Interviewer: The starting design is a 91-residue minibinder against a helix-turn-helix DNA-binding protein from an unclassified Caudoviricetes virus, possibly just one domain of it.

The target sequence is: MVKETIGNRLKSELIKNKLSPGELRRRAEEFGVKIESNSLSNYMSGNRTPDYKTLLALSKVLEKPMTYFLGDEFEEWERKKFIDGKHRTAITIDQAN

The starting binder is: SEEEIIEDVDDILEFMKRLAKKAVDSGVVTKEAVEAAYEKYLKPISEDDLSSEELQYIFFKAMEYLERKIKSKEATIEFFKIVDEVEKELQ

The predicted pose of the binder on its target:
């Protein structure tokens, strides 16, 4: 499920940014993060989840927050966890009791 | 490839402690940025009973917060090198 969301959003962003998978890989490599061609194919098809470092690099290249790739469920969880969505400070929201 | 090393709060805190020290020492991020990331994401989770997925999410957010404070391409490259170093230390 999360793997499928990441894959679908990667494909969507490549289309939006007019990037080939090869160019996405080259831009990530400019930051020192090597992504194998077969690995990227597996991420896009939803067969594998990228590790946090790879996802962070892709987020940087595509200029989307990592929560965009992880899905709306985690974005909603983050909002519920914190009172103010503008800037995060020390936690003031209790766990959902 | 290799597997994720984050299973609980202590794993996150140790990783971020090592990353922060290296990143501040190398000038890639400021001490203030590291302190802000801690206050925003890491201090709250030290008090909560969070699932593995929630911990992974928070770890991702903390990492992204620091990376977003980096303004140059060269510093971003160094940041990712430091991430690799810390991963290997904690293998």
């Amino acid at each position: 499920m999360v793997k499928e969301t990441i894959g679908n959003r990667l494909k969507s962003e490549l289309i939006k940014n007019k990037l080939s998978p090869g160019e996405l890989r080259r831009r990530a490599e400019e930051f020192g993060v090597k992504i194998e061609s077969n690995s990227l194919s597996n991420y896009m098809s939803g067969n594998r989840t990228p590790d946090y470092k790879t996802l962070l690099a892709l987020s940087k290249v595509l200029e989307k927050p990592m929560t965009y790739f992880l899905g709306d469920e985690f974005e909603e969880w983050e909002r519920k966890k914190f009172i103010d969505g503008k800037h995060r400070t020390a936690i003031t929201i209790d766990q959902a009791n | 490839s290799e597997e994720e090393i984050i299973e609980d709060v202590d794993d996150i805190l140790e990783f971020m402690k090592r990353l922060a020290k290296k990143a501040v020492d190398s000038g890639v991020v400021t001490k203030e940025a590291v302190e802000a990331a801690y206050e925003k994401y890491l201090k709250p989770i030290s008090e909560d009973d969070l699932s593995s997925e929630e911990l992974q999410y928070i770890f991702f957010k903390a990492m992204e917060y620091l990376e977003r404070k980096i303004k140059s391409k060269e510093a971003t490259i160094e940041f990712f090198k430091i991430v690799d170093e810390v991963e290997k230390e904690l293998q």

How does it sit?

Designer: Mainly on its third and fourth helices. From helix 3, Tyr57 lies against target Leu70, Phe74 and Trp77, Phe60 meets target Tyr52, Leu55, Met66 and Leu70, and Glu64 hydrogen-bonds to the target's Met66 backbone. From helix 4, Phe80 covers a patch around target Phe31, Leu56 and Ala57. All structures and binding verdicts here are computed, with no experiment behind them.

Interviewer: What does Glu64Met do to the binder?

Designer: It is predicted to weaken binding greatly, leaving no reliable pose. Methionine cannot reproduce the glutamate's hydrogen bond to the target's Met66 backbone, which suggests that this spot needs a polar partner.

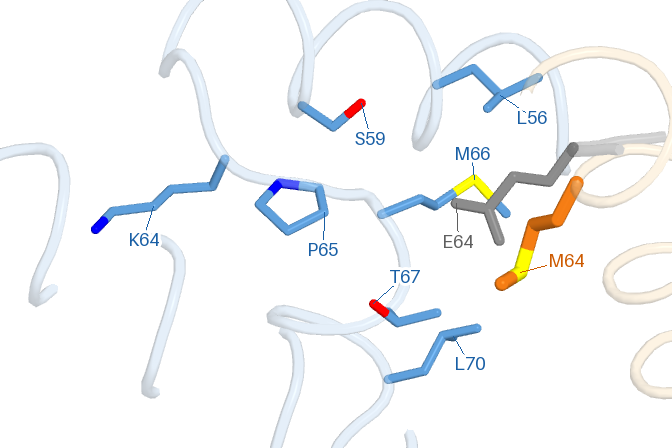
Glu64Met near target Leu56, Pro65 and Met66, with the old side chain gray, the new one orange and target residues blue. Each close-up shows one of several predicted models, with close polar atoms joined by dashes; some don't hold up in repeat predictions, and the text doesn't count them.

Interviewer: And Tyr41Ala/Tyr57Glu/Phe59Leu/Asp84Tyr?

Designer: A predicted loss, and the model cannot place this candidate with confidence. The mutations remove the binder's Tyr57 ring from a hydrophobic patch, its Phe59 ring from target Tyr52 and its salt bridge to target Lys53. Any of these could contribute.

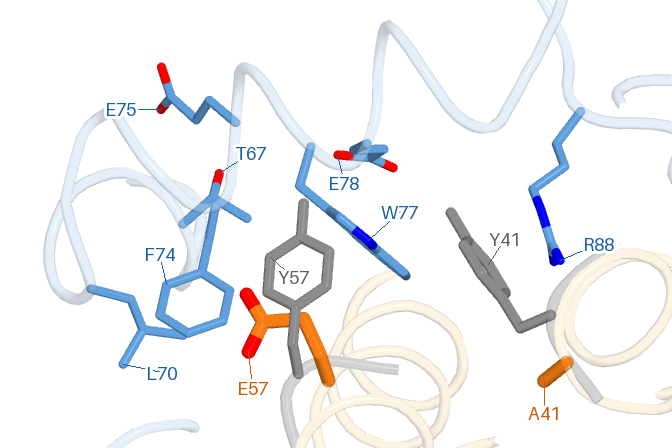
Tyr57Glu and Tyr41Ala laid onto the earlier design's pose, near target Phe74, Trp77 and Glu78.

Interviewer: What about Tyr41His/Lys61Glu/Glu67Tyr/Arg68Glu?

Designer: Predicted binding is about unchanged, so the starting design stays the incumbent. As the pose shifts, binder Glu61 pairs with target Lys81 but sits near the like-charged Glu78. Binder Tyr67 trades a salt bridge with target Lys60 for a hydrogen bond to Ser59, while His41 and Glu68 make no lasting contact. Gains and losses may cancel.

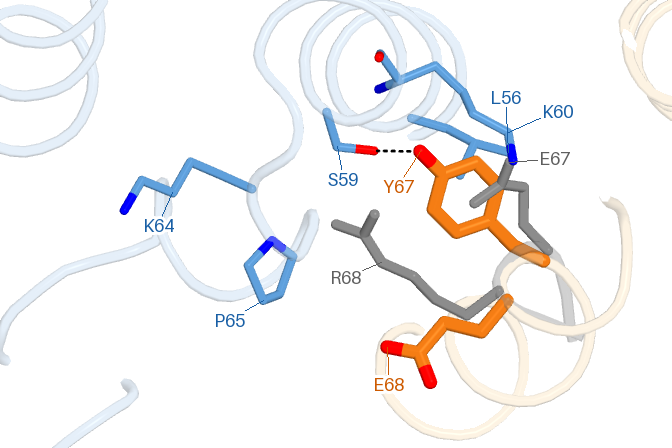
Glu67Tyr and Arg68Glu near target Leu56, Ser59, Lys60 and Pro65.

Interviewer: How does Glu4Ile/Asp48Asn/Met63Leu/Glu64Met fare?

Designer: It is far less likely to bind, by the model, and has no dependable pose. It gives up binder Asp48's salt bridge to target Lys81, but it also contains Glu64Met, which alone brings a large predicted loss. That leaves little to learn about the other mutations.

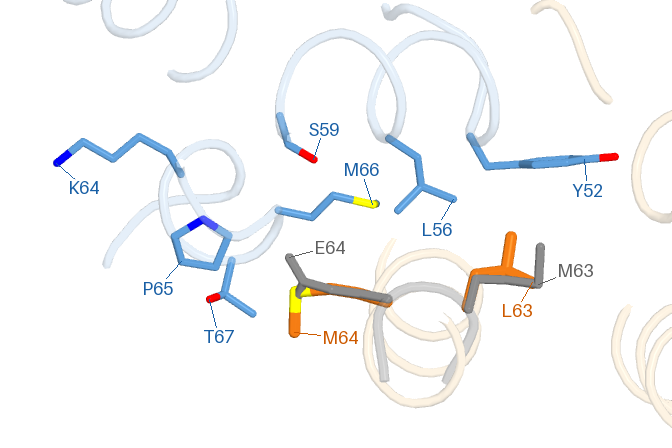
Glu64Met and Met63Leu near target Tyr52, Leu56 and Met66.

Interviewer: What happens with Lys61Met?

Designer: It is predicted to improve binding and becomes the incumbent. The lysine on helix 3 forms a salt bridge with target Glu78, whereas methionine settles against target Phe74 and Trp77. The pose shifts and binder Tyr57 loses its hydrogen bonds, so hydrophobic contact with those rings appears to be worth more than the polar links it replaces.

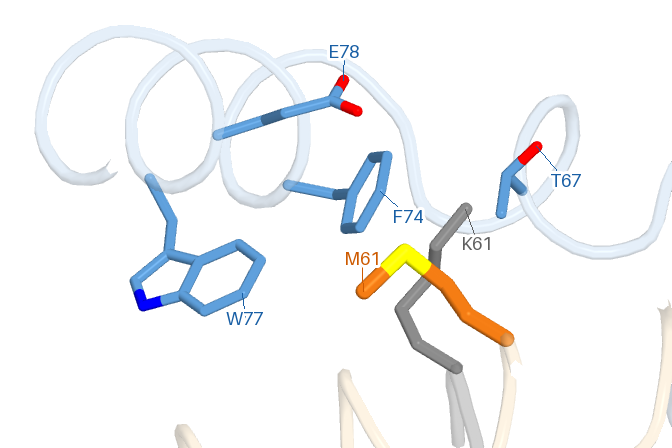
Lys61Met near target Thr67, Phe74, Trp77 and Glu78.

Interviewer: With Met61 in place, what does Asp48Tyr do?

Designer: It makes no real difference to predicted binding and is not kept. The binder's loop aspartate has no stable contact in the incumbent. Tyrosine reaches target Lys86, His87 and Ala90, but touching that outlying surface seems to add little.

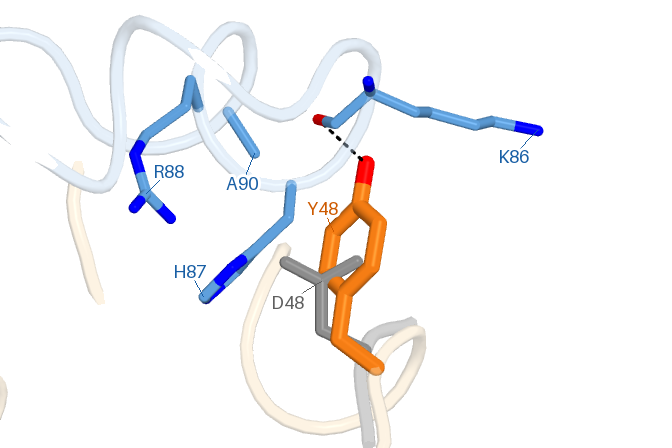
Asp48Tyr near target Lys86, His87 and Ala90.

Interviewer: And Met61Phe/Met63Leu/Glu64Trp/Ile77His?

Designer: A large predicted loss, with no trustworthy pose. Tryptophan removes the binder's carboxylate beside target Met66, and histidine puts a more polar group where binder Ile77 meets target Phe31. Both are plausible causes, though the changes at 61 and 63 could matter too.

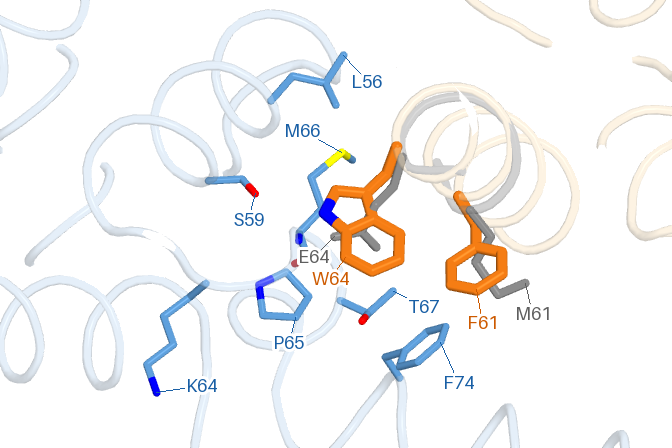
Glu64Trp and Met61Phe laid onto the earlier design's pose, near target Pro65, Met66 and Phe74.

Interviewer: What about Ile58Asp?

Designer: Predicted binding holds level, and the incumbent stays. Like the isoleucine, the aspartate touches target Trp77, and it adds a salt bridge to target Lys81, although binder Glu54 loses its hydrogen bond to that tryptophan. A nearby opposite charge probably makes an acid tolerable here.

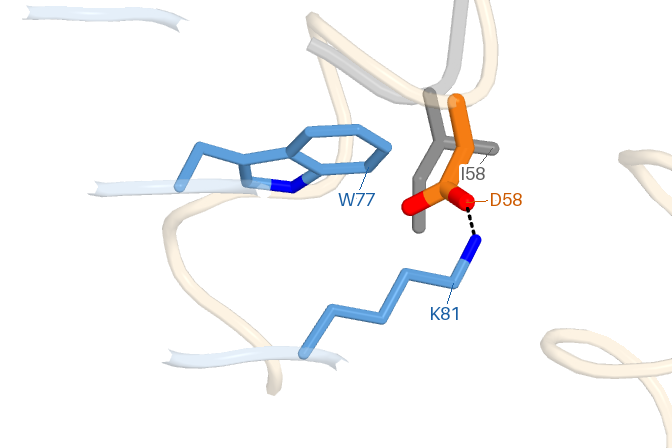
Ile58Asp beside target Trp77 and Lys81.

Interviewer: What comes of Phe80Trp?

Designer: It is predicted to impair binding severely, and the model finds no convincing pose. The binder's phenylalanine fits against target Phe31, Val33, Leu56 and Ala57. Tryptophan is also aromatic, so the likely difficulty is its greater bulk.

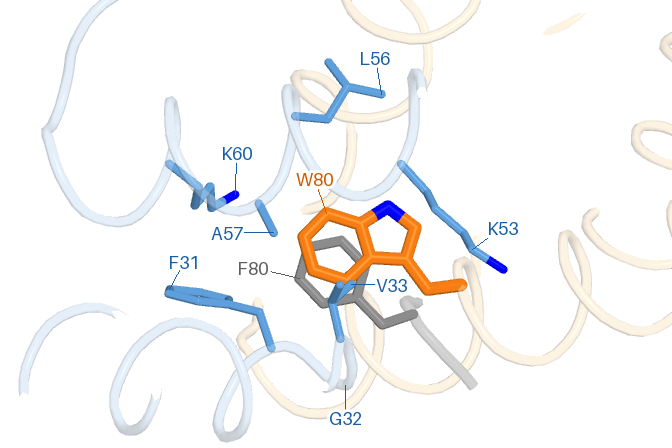
Phe80Trp near target Phe31, Val33, Leu56 and Ala57.

Interviewer: And Glu53Val/Phe59Tyr/Phe60His/Glu87Val?

Designer: This candidate is much less likely to bind, by the model, and its placement is uncertain. Histidine brings polarity to the hydrophobic site around target Leu55, Met66 and Leu70. Valine at binder position 87 cannot keep the side-chain links to target Tyr52 and Lys53. I suspect both, but neither is isolated.

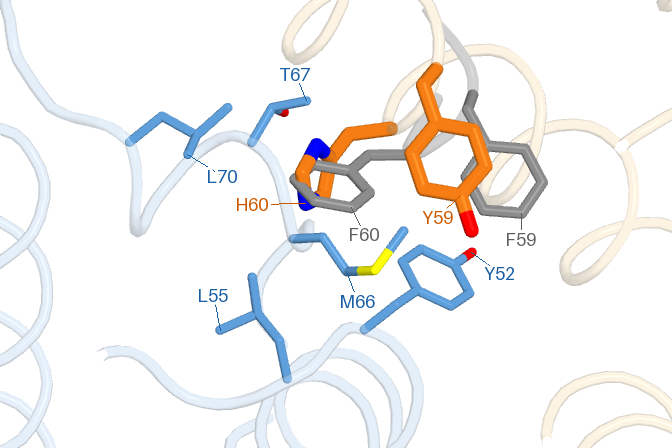
Phe60His and Phe59Tyr near target Tyr52, Leu55, Met66 and Leu70.

Interviewer: How about Phe15Arg/Glu53Gln/Phe60Tyr/Glu64Ile?

Designer: It is predicted to weaken binding. In a shifted pose, binder Arg15 and Phe59 are both off target Tyr52, binder Tyr60 no longer reaches target Leu70, and binder Ile64 lacks the hydrogen bond to target Met66. Gln53 removes a like-charge encounter with target Glu73, but any benefit seems to be outweighed.

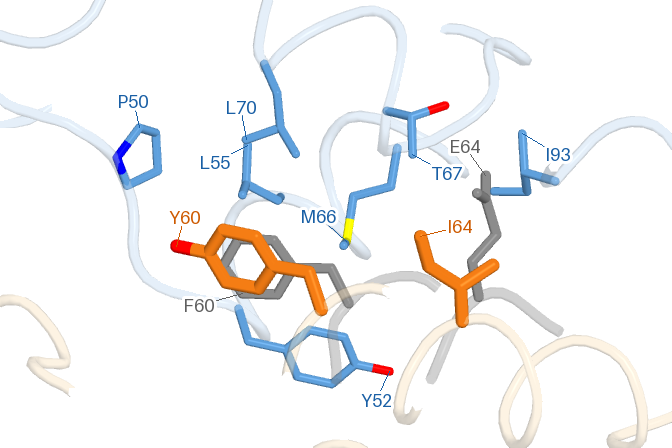
Phe60Tyr and Glu64Ile near target Tyr52, Leu55, Met66 and Leu70.

Interviewer: What does Glu87Ala do?

Designer: It gives a predicted loss. The glutamate on helix 4 hydrogen-bonds to target Tyr52 and forms a salt bridge with target Lys53. Alanine still touches the tyrosine but makes neither link, which points to those polar interactions as the position's contribution.

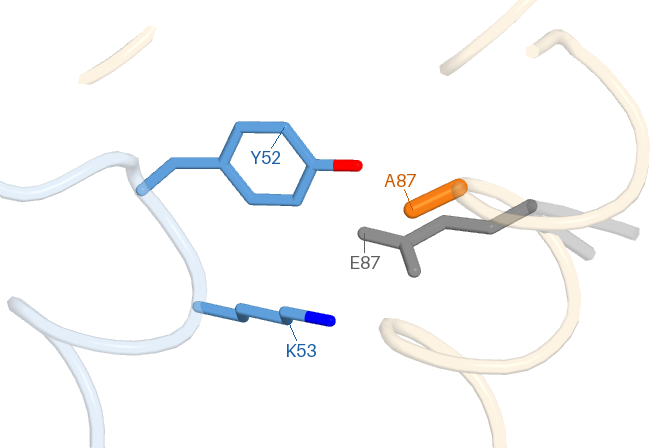
Glu87Ala beside target Tyr52 and Lys53.

Interviewer: And Phe80Asp?

Designer: Predicted binding weakens sharply, with no credible pose left. A short, charged side chain replaces the ring facing target Phe31, Val33, Leu56 and Ala57. Burying an acid on such a nonpolar surface is presumably costly.

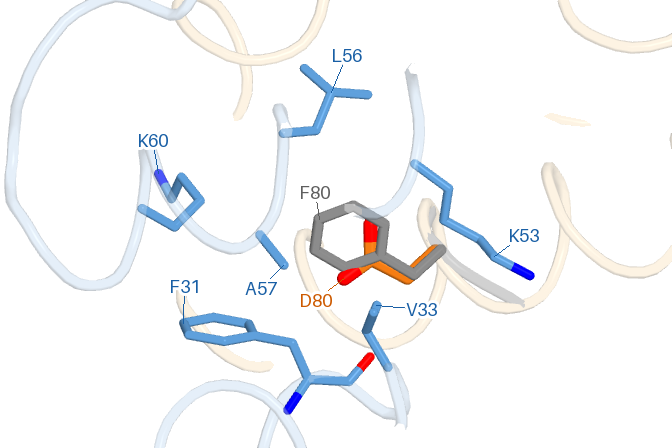
Phe80Asp laid onto the earlier design's pose, near target Phe31, Val33, Leu56 and Ala57.

Interviewer: What about Glu2Asn/Tyr57Val/Glu64Tyr/Glu87Tyr?

Designer: It is less likely to bind, by the model. The pose moves, and binder Val57 keeps target Phe74 but loses Leu70 and Trp77. The new tyrosines lack the glutamates' hydrogen bonds to target Met66 and Tyr52, and binder Asn2 only grazes the surface. The cost may be spread over several sites.

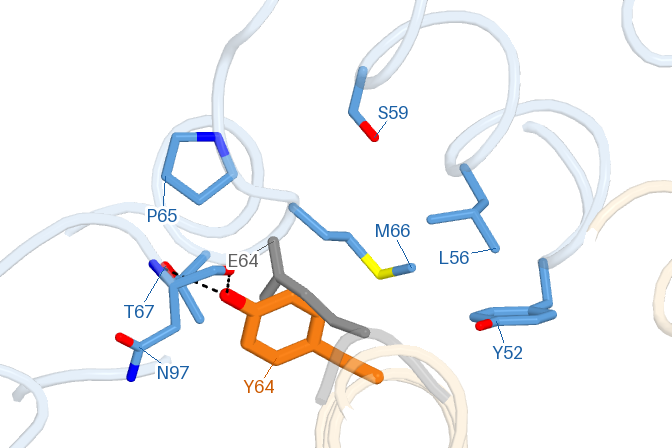
Glu64Tyr near target Pro65, Met66 and Thr67.

Interviewer: What happens with Ile45Phe?

Designer: A large predicted gain, and it joins Met61 in the incumbent. The isoleucine, in a binder loop, has no consistent contact, whereas phenylalanine nestles against target Trp77, Lys81 and Phe82. The pose adjusts, bringing binder Tyr41 to target Phe82 and binder Ile6 to target Tyr52. The ring appears to give the binder a new anchor on an aromatic surface.

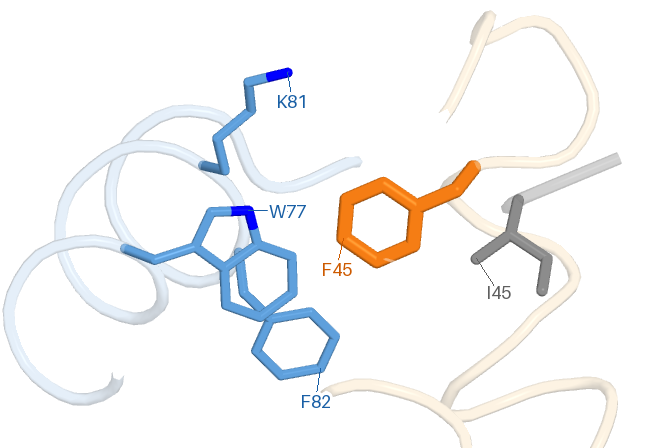
Ile45Phe near target Trp77, Lys81 and Phe82, with the old binder laid onto the new pose.

Interviewer: From there, Tyr57Leu/Lys73Tyr/Phe80Val/Asp84Gln?

Designer: That is predicted to impair binding heavily. Binder Leu57 keeps the tyrosine's partners, but Val80 holds only target Leu56, losing Phe31, Val33 and Ala57. The binder's salt bridges from 73 to target Glu30 and from 84 to target Lys53 also go. A loosened helix 4 is a reasonable explanation, without singling out one mutation.

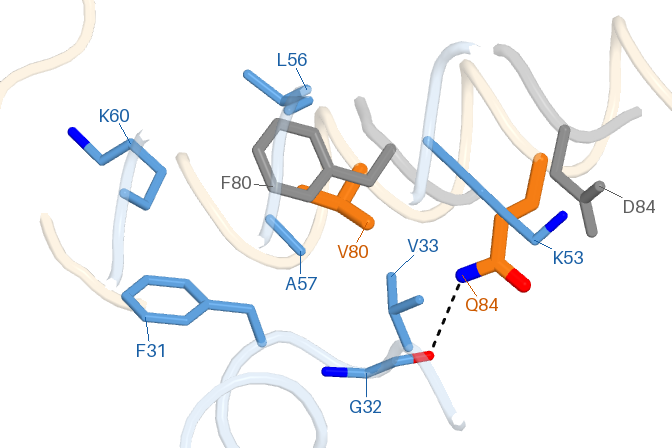
Phe80Val and Asp84Gln near target Phe31, Lys53, Leu56 and Ala57.

Interviewer: And Gln56Thr/Tyr57Phe/Glu67Asp/Phe80Ile?

Designer: It is predicted to strengthen binding, and the whole set carries forward. Binder Phe57 keeps the tyrosine's packing and adds target Glu73. Binder Ile80 loses target Val33 but retains Phe31, Leu56 and Ala57, while Asp67 preserves the salt bridge to target Lys60 and Thr56 makes no lasting contact. Binder Glu64 now hydrogen-bonds to target Thr67 instead of Met66. These modest changes don't reveal which mutation helps.

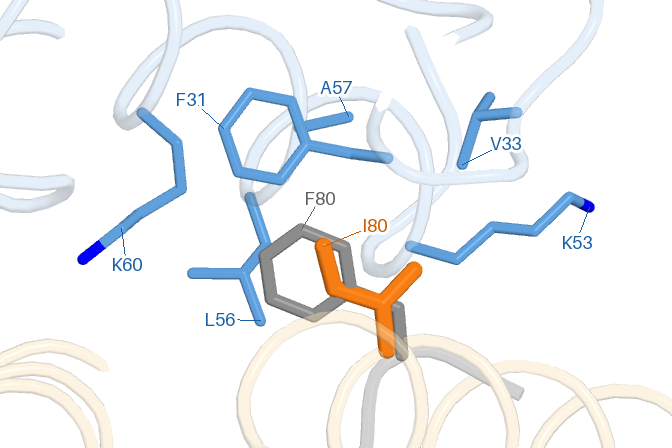
Phe80Ile near target Phe31, Val33, Leu56 and Ala57.

Interviewer: What does Asp84Gly do?

Designer: It leaves predicted binding much the same, so the aspartate stays. Glycine gives up the salt bridge and hardly reaches target Lys53, which suggests that this charge pair is dispensable in the incumbent.

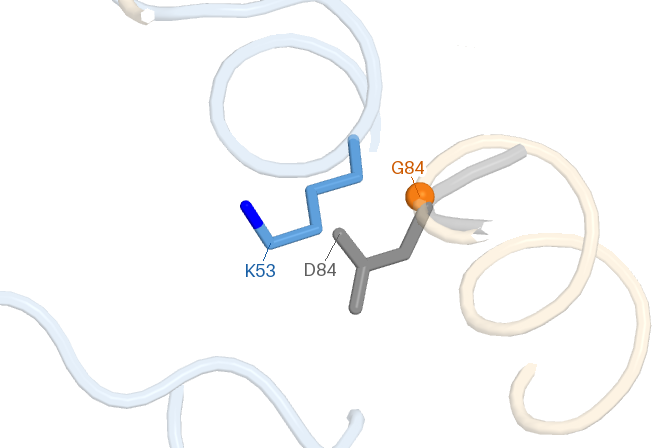
Asp84Gly beside target Lys53.

Interviewer: And Met63Ile?

Designer: There is no clear predicted change, and it is not adopted. Isoleucine adds target Tyr52 and Leu56 to the methionine's contact with target Met66, but binder Ile6 loses its packing and backbone hydrogen bond to Tyr52. It may be an even trade.

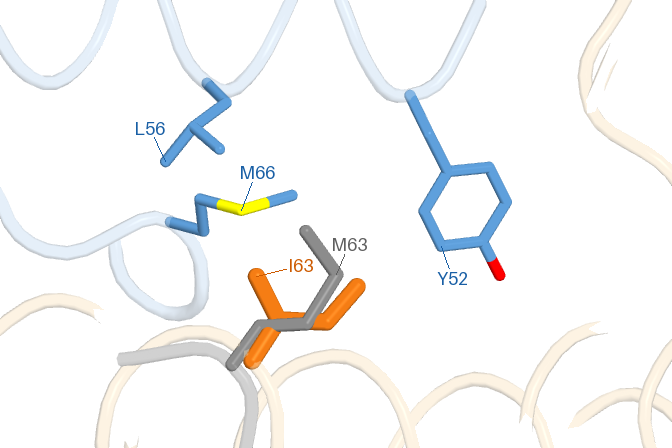
Met63Ile near target Tyr52, Leu56 and Met66.

Interviewer: Which design comes out best overall?

Designer: The one carrying Ile45Phe/Gln56Thr/Tyr57Phe/Lys61Met/Glu67Asp/Phe80Ile. It has a confidently modelled interface and is far more likely to bind than the start, by the model.

Its sequence is: SEEEIIEDVDDILEFMKRLAKKAVDSGVVTKEAVEAAYEKYLKPFSEDDLSSEELTFIFFMAMEYLDRKIKSKEATIEFIKIVDEVEKELQ

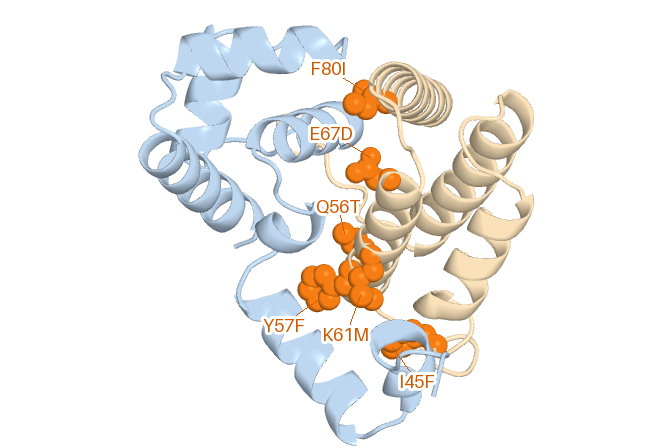
The whole final complex, with the target pale blue, the binder pale orange and side chains that differ from the start as orange spheres.

Interviewer: So what does this target want from a binder?

Designer: The predictions favor hydrophobic cover for target Phe74, Trp77 and Phe82. The clearest evidence is for phenylalanine at binder position 45 and methionine at 61, with a ring at 57 alongside. They also favor keeping binder Phe60 against target Leu55, Met66 and Leu70, and Phe15 and Phe59 against target Tyr52, though these change only in combinations.

Facing target Phe31, Leu56 and Ala57, binder position 80 does best with a medium-to-large hydrophobic side chain, phenylalanine or isoleucine. Tryptophan and aspartate are ones to avoid, and valine may be too small.

Polar groups matter selectively. The predictions favor glutamate at binder position 64, hydrogen-bonding to target Met66 or Thr67, and at 87, beside target Tyr52 and Lys53. Every candidate that replaces either is a predicted loss. Binder positions 48, 58, 63 and 84 look more forgiving, and an extra contact or salt bridge there is no guarantee of stronger predicted binding.